Side-chain changes in a nanobody designed against Pseudomonas CheY

The target was the Pseudomonas chemotaxis protein CheY, possibly a single domain of it. The site comprised a helix and its preceding loop, together with neighbouring strands bearing both aliphatic and charged side chains. Structures and outcomes alike were computed, and nothing was measured.

Target sequence: MSNIALRIVIADRQQDQRSKIENMLNRLGYSRVAHLSSFQALQAATRAQGTPFDLLIVNTVLVPSRQFNLLKFCHDNPRIRHALIYEGQRADCSRVSVPVNARIQLCLSPAPDLDSIKRCLHSVDPLFAH

Starting nanobody: QVQLQESGGGLVQPGGSLRLSCAASGSISDFLLMGWYRQVPGKERELVATILSNGKSGFADSARGRFTISRGNAKNTVYLQMNNLKPEDTAVYYCWSRDLLLSGTNTWGQGTQVTVSS

Structure prediction before any mutation:
Amino acid sequence: MSNIALRIVIADRQQDQRSKIENMLNRLGYSRVAHLSSFQALQAATRAQGTPFDLLIVNTVLVPSRQFNLLKFCHDNPRIRHALIYEGQRADCSRVSVPVNARIQLCLSPAPDLDSIKRCLHSVDPLFAH
Amino acid sequence: QVQLQESGGGLVQPGGSLRLSCAASGSISDFLLMGWYRQVPGKERELVATILSNGKSGFADSARGRFTISRGNAKNTVYLQMNNLKPEDTAVYYCWSRDLLLSGTNTWGQGTQVTVSS
């Protein structure tokens, strides 16, 4: 049984990628999913008043400057309760996931897979049973 | 700034073992991720294994079960124990580090050749 009230945000420039991630979430019972396609939109959404994000799924290529540390941004931002960050780098056959802390996972691959999303959901949603 | 010093490459027969080491020095944080990539000529570097400063590790599927990554007594030294080596494991192995929270920057070693052949 899944908490359908969770606020999940997908931030990636590529619509195809956001759709694939949303489809995985929908199959797991999560339909409250928003899309962001730019870093400026992500910054604005995390400064807005209101309820924090329960889970942000974000591609590091969203940030235009390589000097900007997206992982630190998520770590320090109280509006982001949990984050799954994927690198958007070269394709990698390994799906190495690094649990940076209780809130943040770093996926060292160009896209999250179903297993990495499930691991995040076990941390985010106490009702998640998959 | 982190500096990496690698050692341990060489020639080994199929089925053999080899231990690579990498020592990190400089400004080491509690959030330093270290690991190993490998590269076959003409191909992109691929991740082999990672280890966080707290000892948690991850492996690529190709390395799982045959390779072990660990930290040494000095805690800023990382070892890759490679067992049951196959000709497909022949590559240049690069020590790699990333400071996850402070700088977010990657550092690469110069690489060490591992050759598996009879």

Numbering runs sequentially along each chain and follows no antibody scheme. All changes were in the binder. In the starting model, binder L33, L47 and K56 lay against target V98, V96/L108 and P99, respectively. In CDR3, R98 formed a salt bridge with target E87, L100 contacted target L71 and L106, and both L100 and L101 made backbone hydrogen bonds to target N69.

The first trial, S57T in CDR2, was predicted to bind better than the start. Serine had no persistent target contact, whereas threonine grazed target S97. So marginal a contact hardly explains the gain, although the β-branched residue may have steadied the local backbone. T57 was kept.

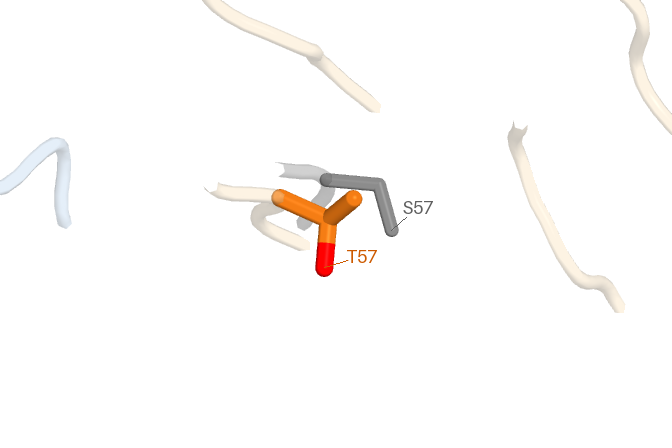
S57T, with the old side chain gray and the new one orange; target residues, blue in the close-ups, are too distant to be drawn here. Dashes in these pictures mark polar contacts in a single prediction; the discussion ignores those that don't recur across predictions.

Trial 2 combined S53G and N54T in CDR2 and was expected to enhance affinity. Position 53 had no lasting contact before or after, and T54 gave up the faint contact of asparagine with target P99 and V100. The contacts do not account for this result. Both changes were carried forward.

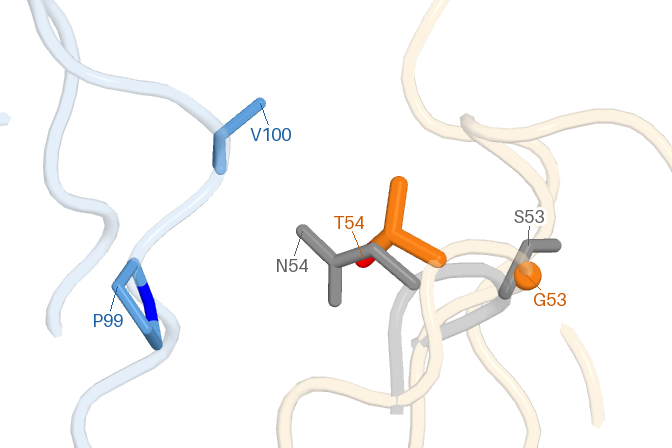
S53G and N54T, with target P99 and V100.

In trial 3, F31L, G58P and R98K were computed to be strongly unfavorable, and the binder could not be placed reliably. F31 in CDR1 had rested on target H75 and V100, G58 in CDR2 had skimmed target V96 and S97, and R98 had paired with target E87, close to the like charge of target R90. Leucine offers no aromatic face, proline restricts the backbone, and lysine has fewer hydrogen-bond donors than arginine. Any of these could have contributed, and none was kept.

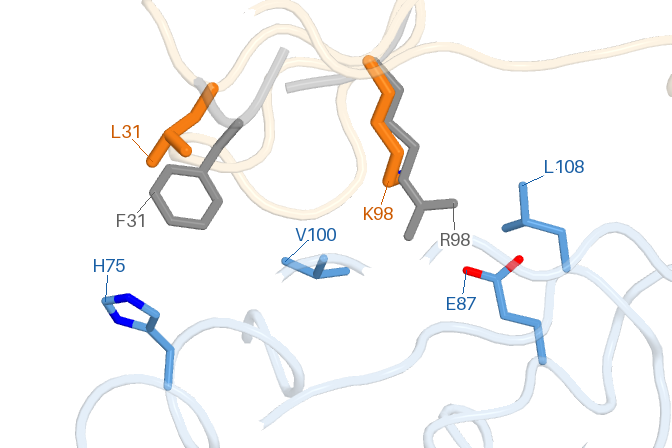
R98K and F31L laid onto the earlier pose, with target H75, E87, V100 and L108.

With L52P and G58K, both in CDR2, trial 4 was predicted to bind far worse, and its orientation was uncertain. L52 had covered target V98 and V100. Proline would shorten that hydrophobic reach and remove a backbone NH, while lysine would add bulk and charge beside target V96. The pair was dropped.

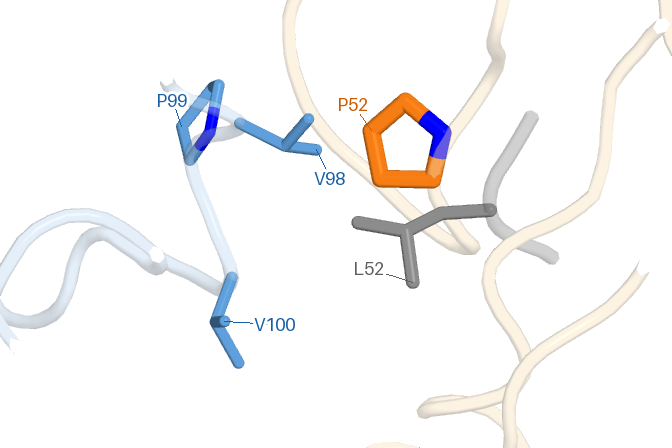
L52P, with target V98, P99 and V100.

Trial 5 introduced T50R and F59K in CDR2 and was expected to be a much weaker binder. T50 had lightly touched target V96, V98 and L108, and F59 only V96. The variant found no dependable placement, plausibly because two long cationic side chains suit this aliphatic patch poorly. Neither was retained.

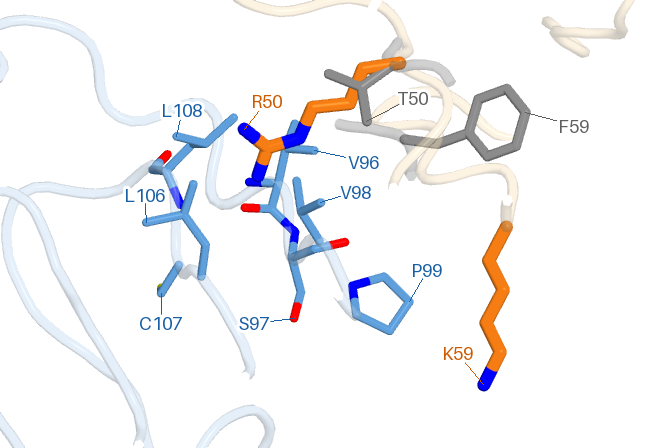
T50R and F59K laid onto the earlier pose, with target V96, V98, L108 and their neighbours.

L100R and L101G, the CDR3 changes of trial 6, were expected to reduce affinity sharply and left the binding geometry unresolved. Binder L100 had nestled against target L71 and V100, and L101 against target K72, with both making backbone hydrogen bonds to target N69. Arginine would bring charge to a nonpolar spot, and glycine would remove a side chain and might loosen the loop. Both leucines stayed.

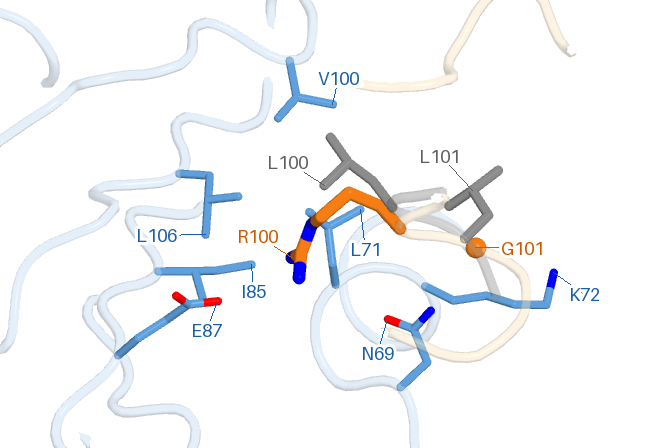
L100R and L101G laid onto the earlier pose, with target N69, L71, K72, V100 and nearby residues.

Trial 7 paired L32N in CDR1 with L102V in CDR3, and the modelled interface improved. Neither residue at 32 engaged the target consistently, and valine at 102 brushed target N69 just as leucine had. The contacts offer no explanation, though trimming little-used hydrophobic surface may have helped. This became the best design so far.

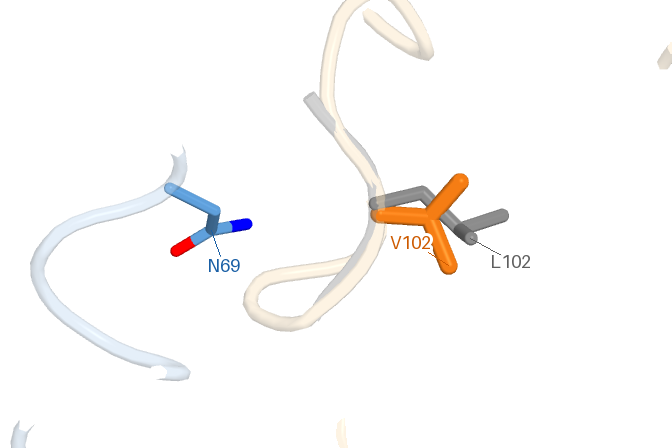
L102V, with target N69.

For T50I and G58F in trial 8, the modelled interface deteriorated severely, leaving no trustworthy arrangement of the two chains. T50 had by then been resting on target V96, with G58 at the edge of target V96 and S97. Both replacements were hydrophobic but larger, so crowding is a possible cause. They were discarded.

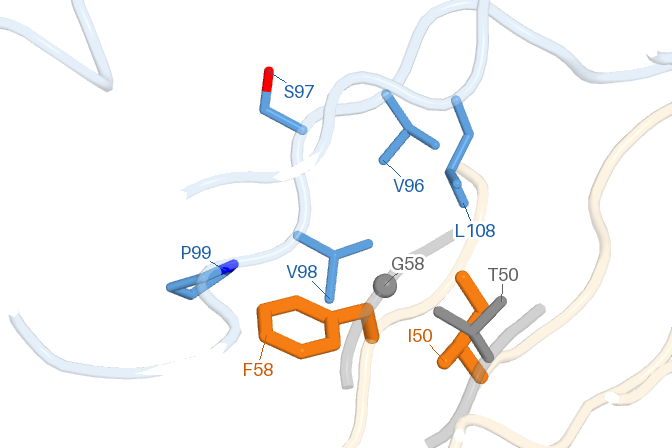
T50I and G58F, with target V96 to P99 and L108.

Trial 9, L33Q in CDR1 with L101I in CDR3, was predicted to bind much worse and did not dock convincingly. L33 had contacted target V98, a poor partner for a polar amide. L101 had lain along target K72 and H75 while its backbone bonded to target N69, and isoleucine's branching next to the backbone could have disturbed this fit. The best design so far was unchanged.

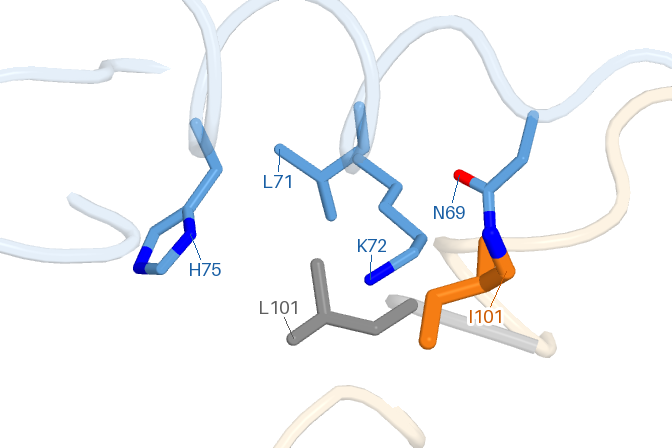
L101I, with target N69, L71, K72 and H75.

G58I and S103P were computed to be highly unfavorable in trial 10, again without a reliable placement. S103 in CDR3 had leaned on target Q67 and hydrogen-bonded to its backbone. Proline cannot donate such a bond, and isoleucine at 58 would need room beside target V96 and S97 that glycine did not. Neither change was adopted.

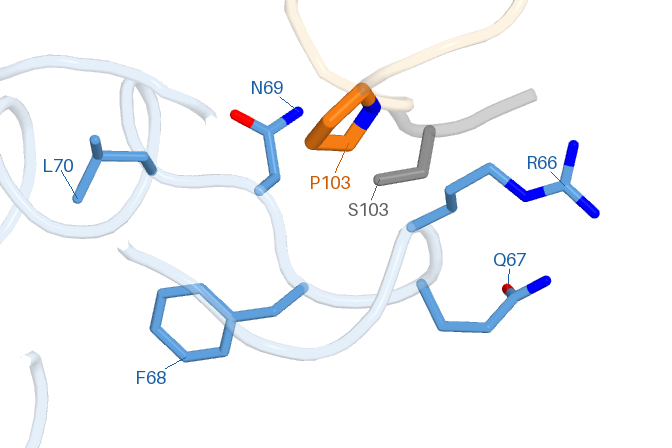
S103P laid onto the earlier pose, with target R66 to L70.

Trial 11 made L52I, G58R and L100S, and the variant was expected to be a far weaker binder. Its position on the target was ill-defined. Isoleucine would reshape the contact of L52 with target V98 and V100, arginine would add a large charged group near target V96, and serine would probably leave target L71 and V100 less covered. All three were set aside.

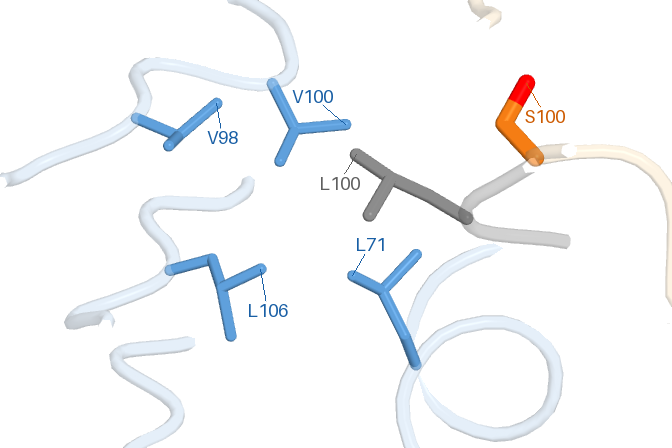
L100S laid onto the earlier pose, with target L71, V98, V100 and L106.

In trial 12, G58R, F59I and L100A were expected to reduce affinity greatly, and no credible complex emerged. G58 and F59 had made only glancing contacts around target V96. Alanine at 100 is nonpolar but presumably too short to reach target L71 and V100 as leucine had. Because G58R accompanied both L100S and L100A, the cost of shortening that leucine could not be isolated. The set was not kept.

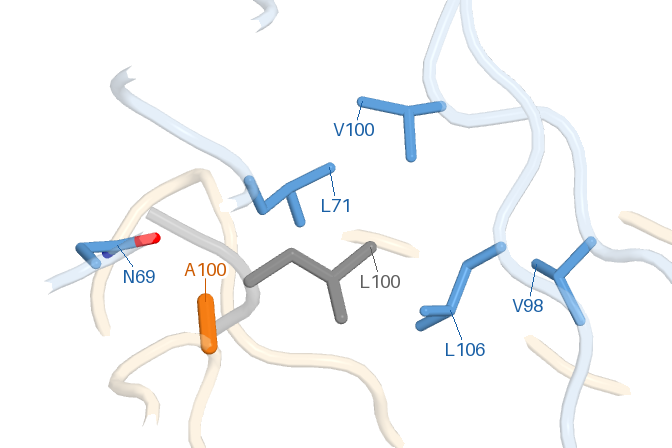
L100A, with target N69, L71, V98, V100 and L106.

Trial 13 brought together F31Y, K56V and N106E and was predicted to bind better. Y31 preserved the contacts of phenylalanine with target H75 and V100 and added a hydrogen bond to H75. V56 in CDR2 rested on target P99 as lysine had, without the charge, and position 106 in CDR3 remained free of stable contact. Binder L101 lost its backbone bond to target N69. The tyrosine hydrogen bond is a plausible source of the gain, but it was not tested alone. All three changes were carried forward.

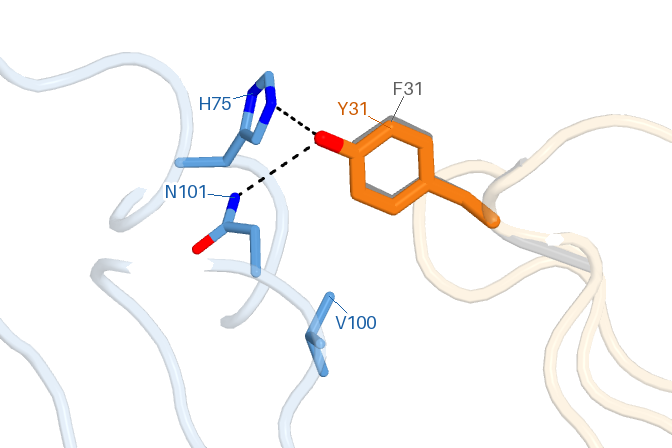
F31Y, with target H75, V100 and N101.

With L33A and G58V in trial 14, the modelled interface deteriorated markedly. A33 lost the leucine's contact with target V98. V58 pressed more fully against target V96 and binder L101 reached target L71, but binder L47 separated from target L108, L100 from target L71, and framework D61 from its salt-bridge partner, target R95. These scattered losses suggest that the binder had shifted. The pair was rejected.

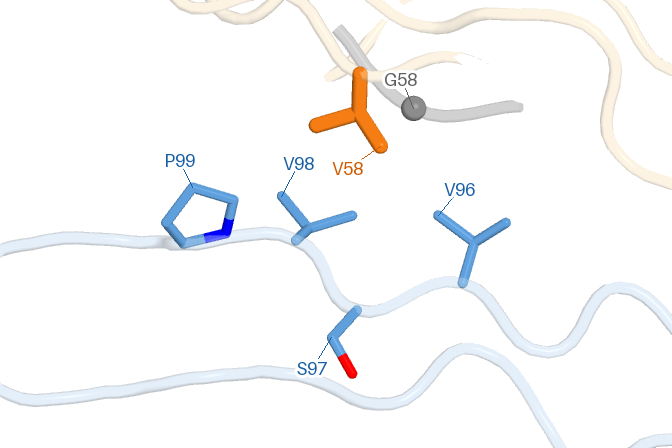
G58V, with target V96 to P99.

Y31K and V102Y, in trial 15, were computed to be very unfavorable. K31 only skirted target V100 and N101, giving up both the ring contact and the hydrogen bond with target H75, while Y102 merely grazed target N69 and K72. Binder L101 gained target L71, but L52 lost target V100 and L100 lost target L106. Removal of the aromatic ring at 31 is a likely contributor. Y31 and V102 were retained.

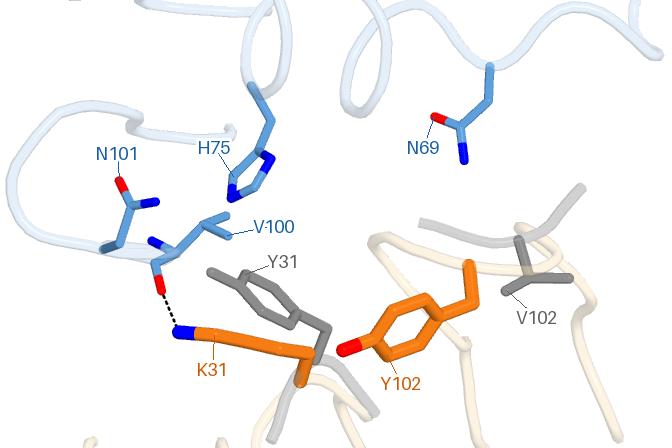
Y31K and V102Y, with target N69, H75, V100 and N101.

Trial 16, L100Y with V102Q, was expected to be a much weaker binder. Y100 kept the backbone bond to target N69 and the contacts with target L71 and L106, and added a hydrogen bond to target E87, but it lost target V100. Q102 lightly touched target R66 and N69. Elsewhere, binder L33 moved from target V98 to L108, L101 left target H75, and the salt bridge between binder D61 and target R95 broke. The new hydrogen bond apparently did not offset this rearrangement, and neither change was kept.

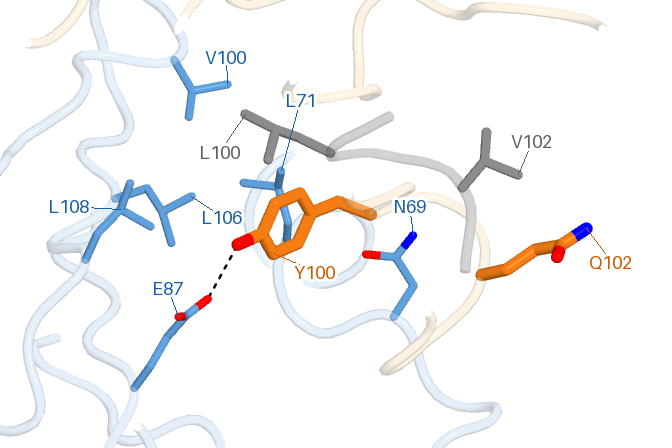
L100Y and V102Q, with target N69, L71, E87, V100, L106 and L108.

The best design overall was that of trial 13, carrying F31Y, L32N, S53G, N54T, K56V, S57T, L102V and N106E. It was predicted to bind far better than the start, and its interface was modelled with confidence.

Final nanobody: QVQLQESGGGLVQPGGSLRLSCAASGSISDYNLMGWYRQVPGKERELVATILGTGVTGFADSARGRFTISRGNAKNTVYLQMNNLKPEDTAVYYCWSRDLLVSGTETWGQGTQVTVSS

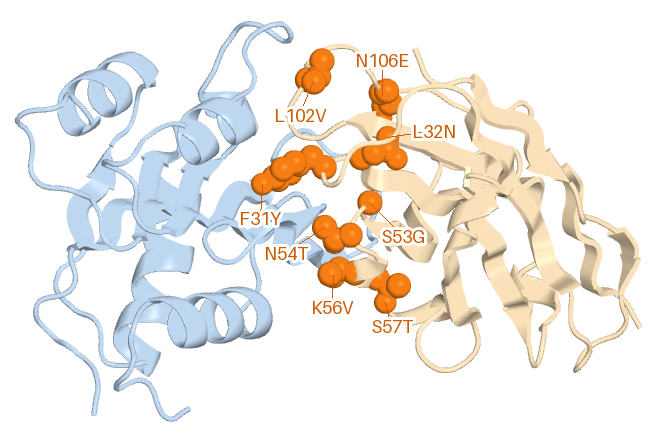
The final complex, with the target pale blue, the binder pale orange and the side chains that differ from the start as orange spheres.

The predictions favor a binder that covers the target's aliphatic patch with medium-sized hydrophobic side chains: L33 on target V98, L47 on target V96 and L108, L52 on target V98 and V100, V56 on target P99, and L100 on target L71, V100 and L106. At the helix, they favor L101 against target K72 and H75, and an aromatic residue at 31, with tyrosine able to hydrogen-bond to H75. Polar anchors complete the modelled interface, namely salt bridges from binder R98 to target E87 and D61 to target R95, and hydrogen bonds from framework Y37 to target R90, the L100 backbone to target N69, and S103 to the target Q67 backbone.

The predictions disfavor added charge or bulk near target V96, proline at contacting positions, and shortening, enlarging or adding polarity to the contact leucines. Every variant that replaced G58 or L100 was predicted to bind far worse, although each carried other changes, so these preferences remain inferences. The computed gains came with modest changes around the rim that left the hydrophobic center in place.